The target is a thioredoxin family protein from Deinococcus.

Target sequence: MPVTRLEICTEHLSIEVREALLDAVWNALRISPGMVTADGNVELALAQCDPDIRPEDAPLVRVDGQEFRNVTPERLVTLMKRWSR

Starting antibody Fv, with its heavy chain (HC) and light chain (LC) each numbered sequentially: VH: EVQLVESGGGLVQPGGSLRLSCAASGFILTYKAMNWVRQAPGKGLEWVGEIATLGNDYTTHYAESVKGRFTISRDDSKNSLYLQMNSLKTEDTAVYYCARIAFGIVGGSYPGYLMDPWGQGTTVTVSS VL: DIVMTQTPLSLSVTPGQPASISCKSSQSLLRGENKNVLNWVLQKPGQSPQRLIYEASKRASGVPDRFSGSGSGTDFTLKISRVEAEDVGVYYCMQLAQPPTFGQGTKLEIK

Structure prediction before any mutation:
């Protein structure tokens, strides 16, 4: 089965926002960066994505390369539910 | 300084109720999964339950030994976690800790999760 | 539930000698390549539990390098290369792959 790659881009993230996003993923999926869920469906990455990412677009999250801008922790959980059926 | 402080422990009779509090300082509770862990006298650590964040609908899970009797809640605006204990039994006698799930390393490699910090504990004694 | 089983339950070690503690899980804690959701926790006498090792092998901040963790899947080991007096306490393995569960604990004593 194809693995969904969830990528949190680090550009322009404060420590507090970065932790909040990672906590949302851990609380929903029990994974940290570099891990794959027990069912094999989702892989989490945390990386510098693109030096041209603008502050107003952060937090930027990619799901299999598709970009989502201004992702709050709550939006991130909702995004994950759409793909974790 | 990241800290957790439990309170509300005491002596209670079997069948009674008690509410424990856990106050967080040095970090914002809102985005953190939180746990209660207990330790009976002379025994090991036993996980009691967990509570998720608002974004995960404050979903809770409990150890089988306390399910139906204990309820975990949180008030993110007060940076506080609670454990409501009902229908207490003598085997619930323990030191009760709250604990945060947190990163292991920041800034280098990707972070990993561990239980940190732990509070100092509050003692619950269930005795006739 | 994932059951965590520790051996031995008690250890007595001469200062300066090594110690080794085994932890087995009833289910694999492996989440990707070389990523295991296994922690070690130390409770010193009269104190709260404290972090020691995460992801099976990574030392938490402030943990001396004489502590090392290894293993993968269902079998894990904590080693102390040279035991010191301050290492006395009870060591627990704990999994975070599901709602947490702890091993029974291993009491380390100096003698």
């Amino acid at each position: 089965m194809p693995v969904t790659r969830l990528e949190i881009c680090t550009e322009h993230l404060s420590i507090e926002v970065r932790e909040a996003l990672l906590d949302a993923v851990w609380n929903a999926l029990r994974i940290s960066p570099g891990m794959v869920t027990a069912d094999g469906n989702v892989e989490l990455a945390l990386a510098q994505c693109d030096p041209d990412i603008r502050p107003e677009d952060a937090p930027l999250v990619r799901v299999d390369g598709q970009e989502f801008r201004n992702v709050t922790p709550e939006r991130l959980v909702t995004l994950m539910k759409r793909w974790s059926r | 300084e990241v800290q957790l402080v439990e309170s509300g422990g005491g002596l209670v009779q079997p069948g009674g109720s008690l509410r424990l509090s856990c106050a967080a300082s040095g970090f914002i509770l809102t985005y953190k999964a939180m746990n209660w862990v207990r330790q009976a006298p002379g025994k090991g650590l036993e996980w009691v339950g967990e509570i998720a964040t608002l974004g995960n609908d404050y979903t809770t899970h409990y150890a089988e030994s306390v399910k139906g009797r204990f309820t975990i809640s949180r008030d993110d605006s007060k940076n506080s976690l609670y454990l409501q204990m009902n229908s207490l039994k003598t085997e619930d006698t323990a030191v009760y800790y709250c604990a945060r799930i947190a990163f292991g390393i920041v800034g280098g490699s990707y972070p990993g999760y561990l239980m940190d910090p732990w509070g100092q504990g509050t003692t619950v004694t269930v005795s006739s | 539930d994932i059951v965590m089983t520790q051996t031995p339950l008690s250890l007595s070690v001469t200062p300066g000698q090594p110690a080794s503690i085994s932890c087995k899980s009833s289910q694999s804690l492996l989440r990707g390549e070389n990523k295991n959701v296994l922690n070690w926790v130390l409770q010193k006498p009269g104190q709260s539990p404290q972090r020691l090792i995460y992801e099976a092998s990574k030392r938490a901040s402030g943990v001396p390098d004489r502590f090392s963790g290894s293993g993968s899947g269902t079998d894990f080991t904590l080693k102390i290369s040279r035991v010191e007096a301050e290492d006395v306490g009870v060591y627990y393995c704990m999994q975070l792959a599901q709602p947490p569960t702890f091993g029974q604990g291993t009491k380390l004593e100096i003698k």

All the structures and binding outcomes we will see are computed predictions, not measurements.

We begin with LC G32→L, in CDR-L1, and computed binding goes down sharply. The glycine only grazes target V36, and with leucine there the calculation cannot place the antibody reliably. There may be no room for a side chain, or the loop may need a backbone shape that glycine adopts easily.

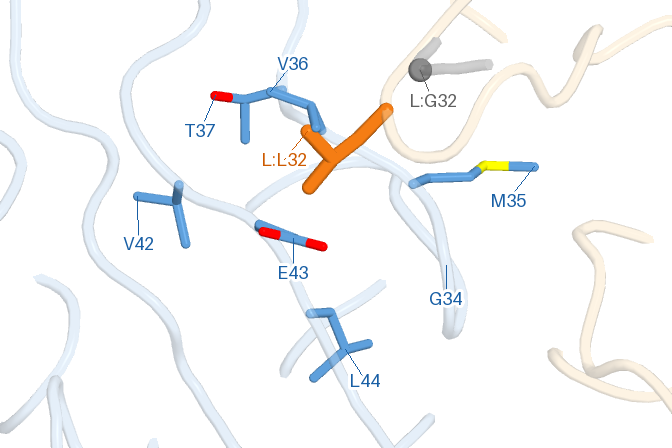
LC G32→L is laid onto the earlier pose near target M35, V36 and T37, with the old residue in gray, the new one in orange and the target's residues in blue. Here and below, any dashes link polar atoms that lie close in one sampled model; a bond that most other predictions lack is treated as absent in the text.

Back on the starting sequence, our working design, we try LC E55→Y/L96→W, which scores far below it. In CDR-L2, E55 hydrogen-bonds to target S32 and rests against target M35, while L96, in CDR-L3, lies against target W26. The variant has no dependable pose. Two large rings could crowd the interface, but we cannot tell which substitution does the damage.

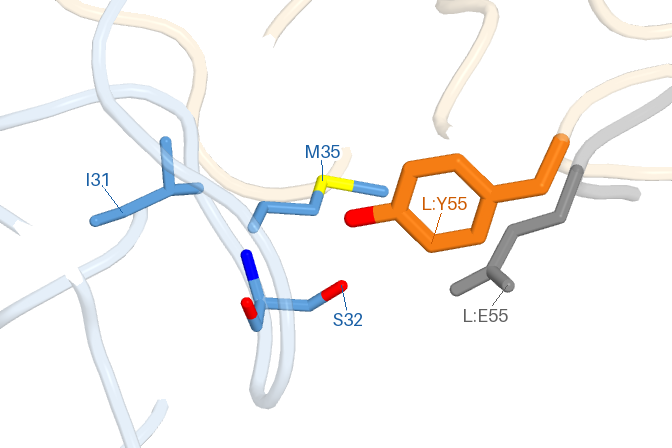
LC E55→Y is overlaid on the earlier pose beside target I31, S32 and M35.

The next step, LC R31→S, is strongly disfavored by the calculation. This CDR-L1 arginine lies along target M35 and A38, and its backbone hydrogen-bonds to that of target V36. With serine, no clear binding mode emerges. Serine could make the same backbone bond, so the loss probably comes from the side chain.

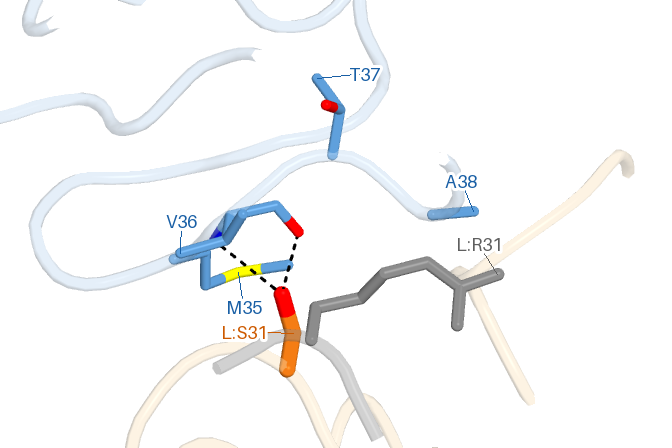
LC R31→S is shown with target M35, V36, T37 and A38.

On the heavy chain, HC E50→Y sends computed binding far down. The glutamate, in CDR-H2, forms a salt bridge with target R30. Tyrosine removes the charge and adds bulk, and either could explain why the modelled complex becomes uncertain.

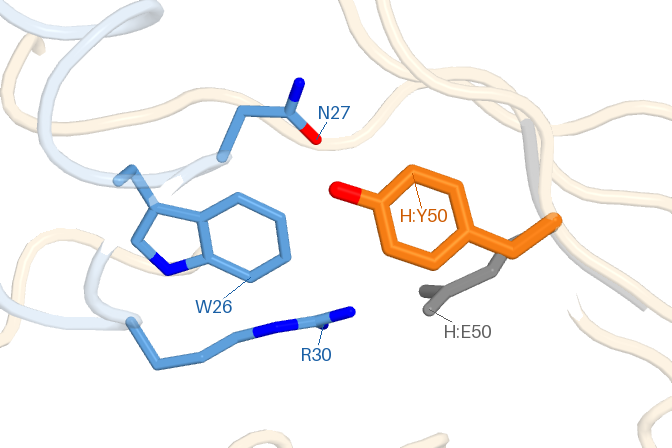
HC E50→Y is placed on the earlier pose next to target W26, N27 and R30.

Now take LC R31→Q, which scores far below the working design and yields no trustworthy pose. Glutamine is longer than serine, yet it too fails to stand in for arginine against target M35 and A38. The position seems to need arginine's full reach, its charge, or both.

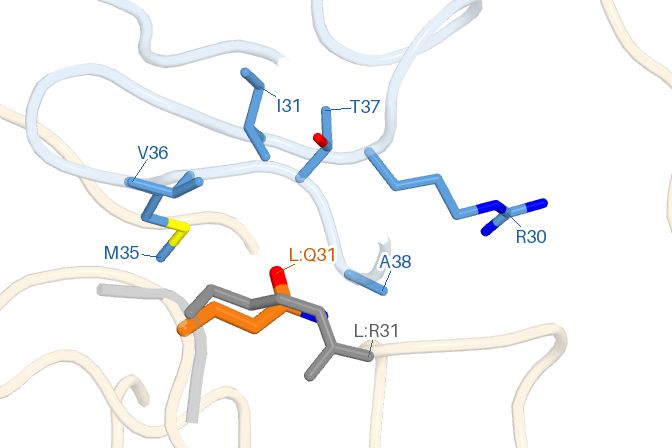
LC R31→Q appears with target residues including M35, V36 and A38.

With HC K32→Y, in CDR-H1, computed binding falls steeply. The lysine pairs with two acids on a target helix, E19 and D23, whereas the tyrosine variant cannot be positioned with any certainty. A neutral ring is presumably a poor replacement for a positive charge at this acidic patch.

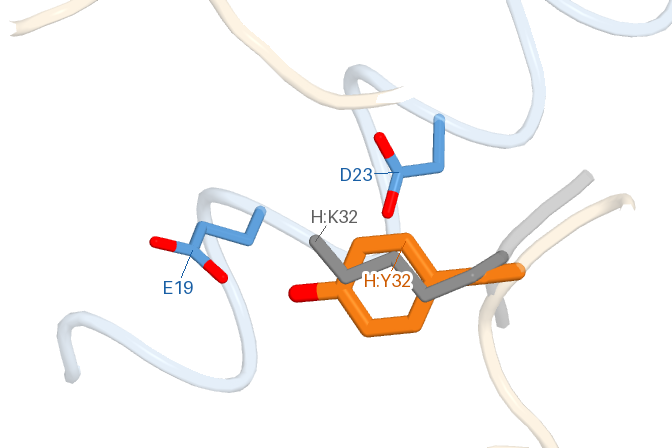
HC K32→Y is superimposed on the earlier pose by target E19 and D23.

The calculation disfavors the next pair, HC Y113→N/LC K35→Q. In CDR-H3, Y113 hydrogen-bonds to the backbone of target L22 and D23 and to the D23 side chain, and leans on target W26 and S32. Asparagine keeps only the W26 contact. In CDR-L1, the glutamine retains the lysine's contacts with target G34 and M35 and adds hydrogen bonds to the target backbone at P33 and M35. Elsewhere, HC Y31 gains bonds to target N27 and E74, while HC N56 loses its bond to N27. The gains apparently do not make up for the tyrosine, though this step alone cannot separate the two substitutions.

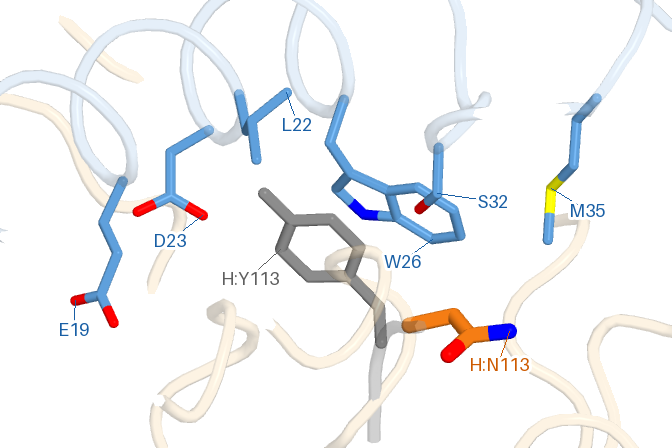
HC Y113→N is shown among target L22, D23, W26 and S32.

HC P111→R/Y113→M, both in CDR-H3, scores below the working design. Proline nestles against target L22, P33 and L46, a nonpolar patch where arginine finds no lasting partner. Methionine still meets target W26 and S32 but makes none of the tyrosine's hydrogen bonds. Neighboring loop residues pick up some contacts, and HC K32 loses its salt bridge to target D23. Either substitution could be responsible.

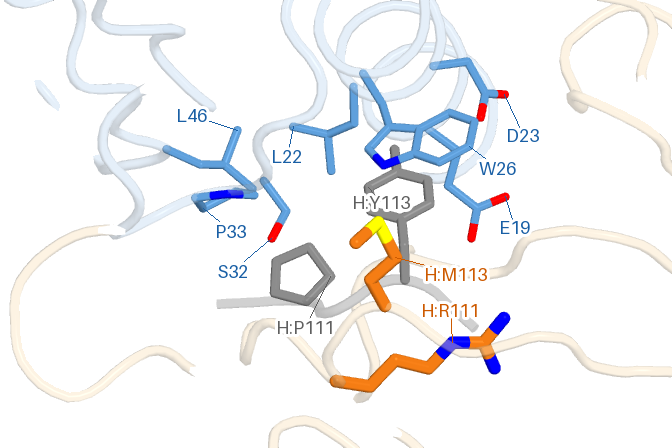
HC P111→R/Y113→M is drawn with target L22, D23, W26, P33 and L46.

Next comes HC E50→Q, and computed binding goes down a long way, leaving no reliable pose. Glutamine is nearly the same size as glutamate but cannot form the salt bridge to target R30. Taken with the tyrosine result, this points to the negative charge as what matters here.

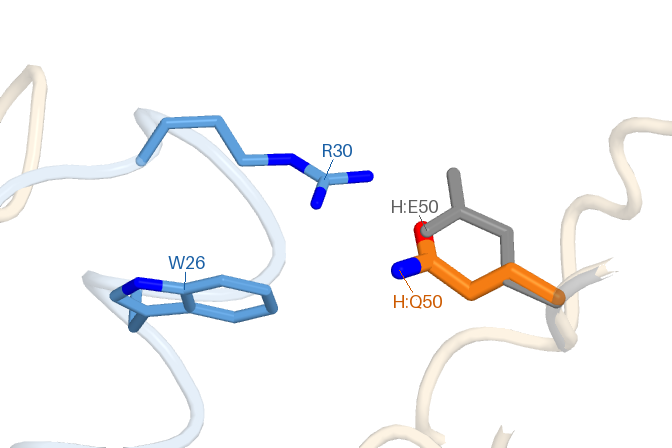
HC E50→Q is set onto the earlier pose near target W26 and R30.

HC I101→Y, in CDR-H3, leaves computed binding about level. Tyrosine preserves the isoleucine's contact with target W26 and adds a hydrogen bond to target R30. A new bond need not bring a net gain, perhaps because both partners must give up water to form it. We keep the isoleucine.

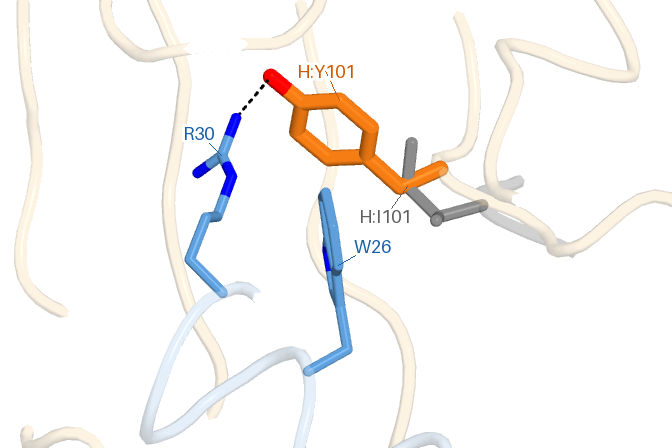
HC I101→Y is seen beside target W26 and R30.

HC Y31→H/I101→S is disfavored by the calculation. In CDR-H1, the tyrosine rests on target A20, whereas histidine only brushes target E16, A20 and D23. Serine gives up the isoleucine's hold on target W26. Both side chains shrink, so lost nonpolar contact is a plausible cause, although we cannot divide it between them.

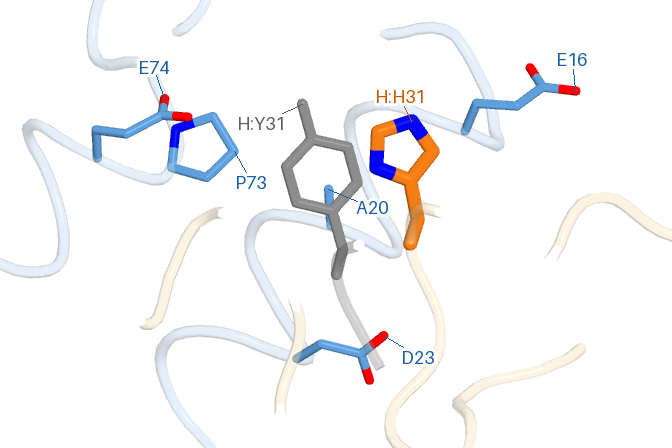
HC Y31→H is shown with target E16, A20, D23, P73 and E74.

Now we take HC Y113→N by itself, and it scores below the working design. Its pose is too uncertain to read contacts from, but this substitution is evidently enough to lower computed binding without any light-chain change. Asparagine is probably too short to reach the tyrosine's hydrogen-bonding partners, target L22 and D23.

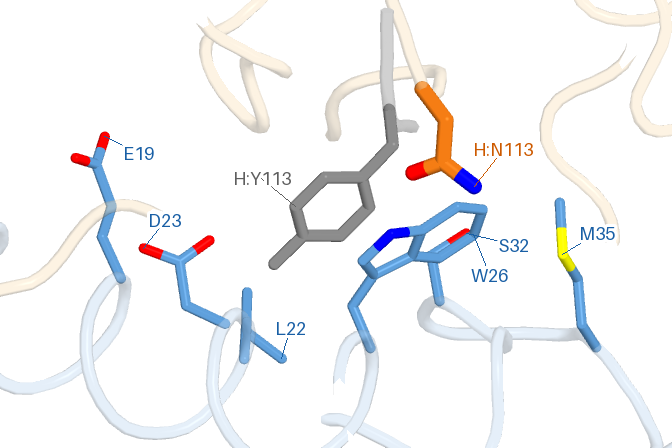
HC Y113→N, as a single substitution, appears with target L22, D23, W26 and S32.

With HC P111→G, computed binding goes up, and this variant becomes the working design. The proline's contacts with target L22, P33 and L46 give way to a light touch on target S32. LC V37 gains contact with target W26, and HC N56 loses its hydrogen bond to target N27. These contacts do not readily explain the gain. Glycine may let CDR-H3 settle in a way that proline's rigid ring prevents.

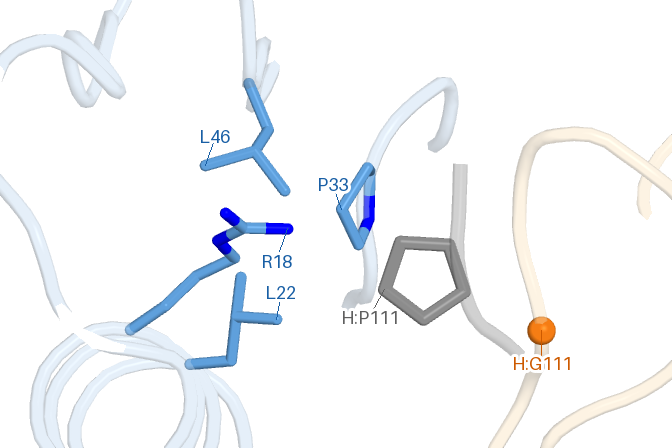
HC P111→G is drawn near target R18, L22, P33 and L46.

On that background, HC G112→H/Y113→W scores far below the working design and is set aside. Where the glycine just skims target S32, histidine reaches target W26, and HC Y110 gains a hydrogen bond to target R18. Tryptophan, however, makes no stable contact, so the tyrosine's whole network is gone. That fits the other replacements of HC Y113, though losing the flexible glycine may also contribute.

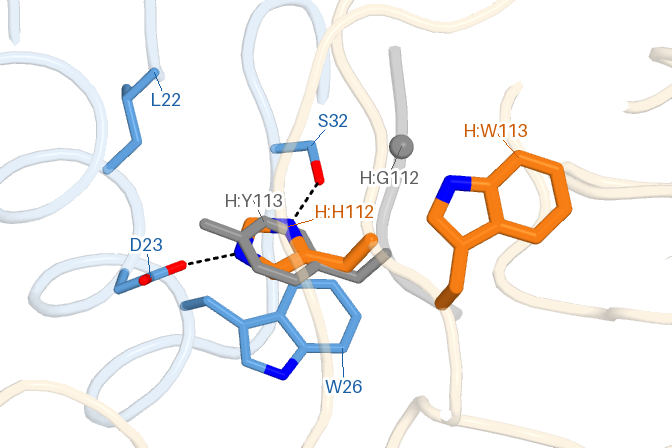
HC G112→H/Y113→W is shown alongside target L22, D23, W26 and S32.

HC F103→I, also in CDR-H3, is strongly favored by the calculation, and we carry it forward. Phenylalanine presses against target L22, while isoleucine makes only glancing contact with target E19, L22, S32 and P33. LC V37 also loses its contact with target W26. The contacts do not account for so large a gain, but a smaller side chain may leave the rest of the loop more room.

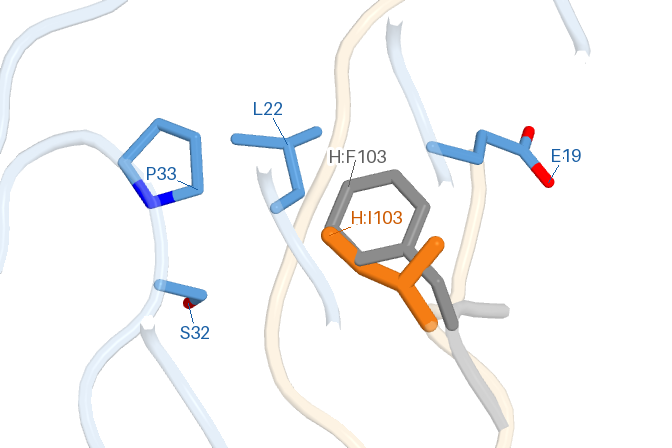
HC F103→I is seen with target E19, L22, S32 and P33.

HC A52→I/A102→E scores above the working design, and both substitutions are kept. In CDR-H2, alanine hardly reaches target N27, whereas isoleucine sits against it, and HC Y31 gains a backbone hydrogen bond to the same residue. In CDR-H3, an alanine with no regular contact becomes a glutamate close to target E19 and D23, where like charges should repel. HC K32 loses its salt bridge to target E19, and HC N56 its contact with target N27. A closer fit around N27 may outweigh an electrostatic cost, but neither substitution is tested alone.

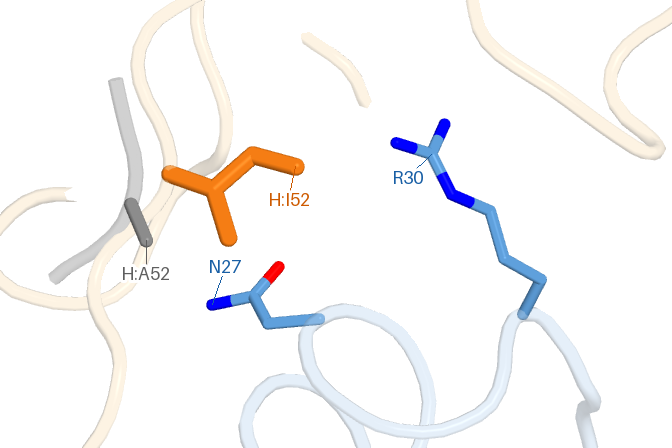
HC A52→I is shown next to target N27 and R30.

The best design overall is therefore HC A52→I/A102→E/F103→I/P111→G. Its computed binding is far above that of the start, and its interface is predicted with confidence.

Its sequence: VH: EVQLVESGGGLVQPGGSLRLSCAASGFILTYKAMNWVRQAPGKGLEWVGEIITLGNDYTTHYAESVKGRFTISRDDSKNSLYLQMNSLKTEDTAVYYCARIEIGIVGGSYGGYLMDPWGQGTTVTVSS VL: DIVMTQTPLSLSVTPGQPASISCKSSQSLLRGENKNVLNWVLQKPGQSPQRLIYEASKRASGVPDRFSGSGSGTDFTLKISRVEAEDVGVYYCMQLAQPPTFGQGTKLEIK

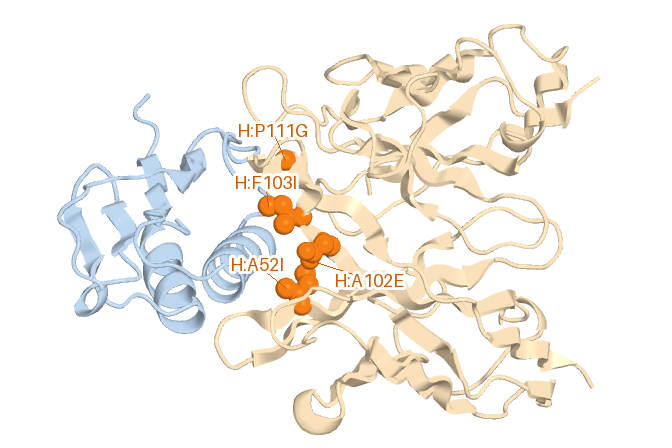
The whole complex shows the target in pale blue and the antibody in pale orange, with the side chains that differ from the start as orange spheres.

So what does this target want from a binder? The predictions favor complementary charges at two places: glutamate at HC 50 for target R30, and lysine at HC 32 for target D23. They favor tyrosine at HC 113, which hydrogen-bonds to target L22 and D23 while lying against W26. HC 101 also meets that tryptophan, and isoleucine and tyrosine serve about equally there. Along the target loop from G34 to A38, the preference is for arginine at LC 31 and glycine at LC 32, with LC K35, V37 and E55 gathered around target M35.

In CDR-H3, the predictions favor glycine over proline at HC 111 and isoleucine over phenylalanine at HC 103. In the best design's model, that glycine makes a backbone hydrogen bond to target S32, and HC Y110 covers target L22, P33 and L46, the patch the proline occupies at the start. Isoleucine at HC 52, against target N27, and glutamate at HC 102 are supported only as a pair.

The calculations argue against neutralizing HC E50 or K32, shortening LC R31, putting bulk at LC 32, placing large rings at LC 55 and 96 together, and replacing HC Y113. They also caution against judging a side chain by its own contacts, since the substitutions at HC 103 and 111 each loosen a direct contact while computed binding goes up.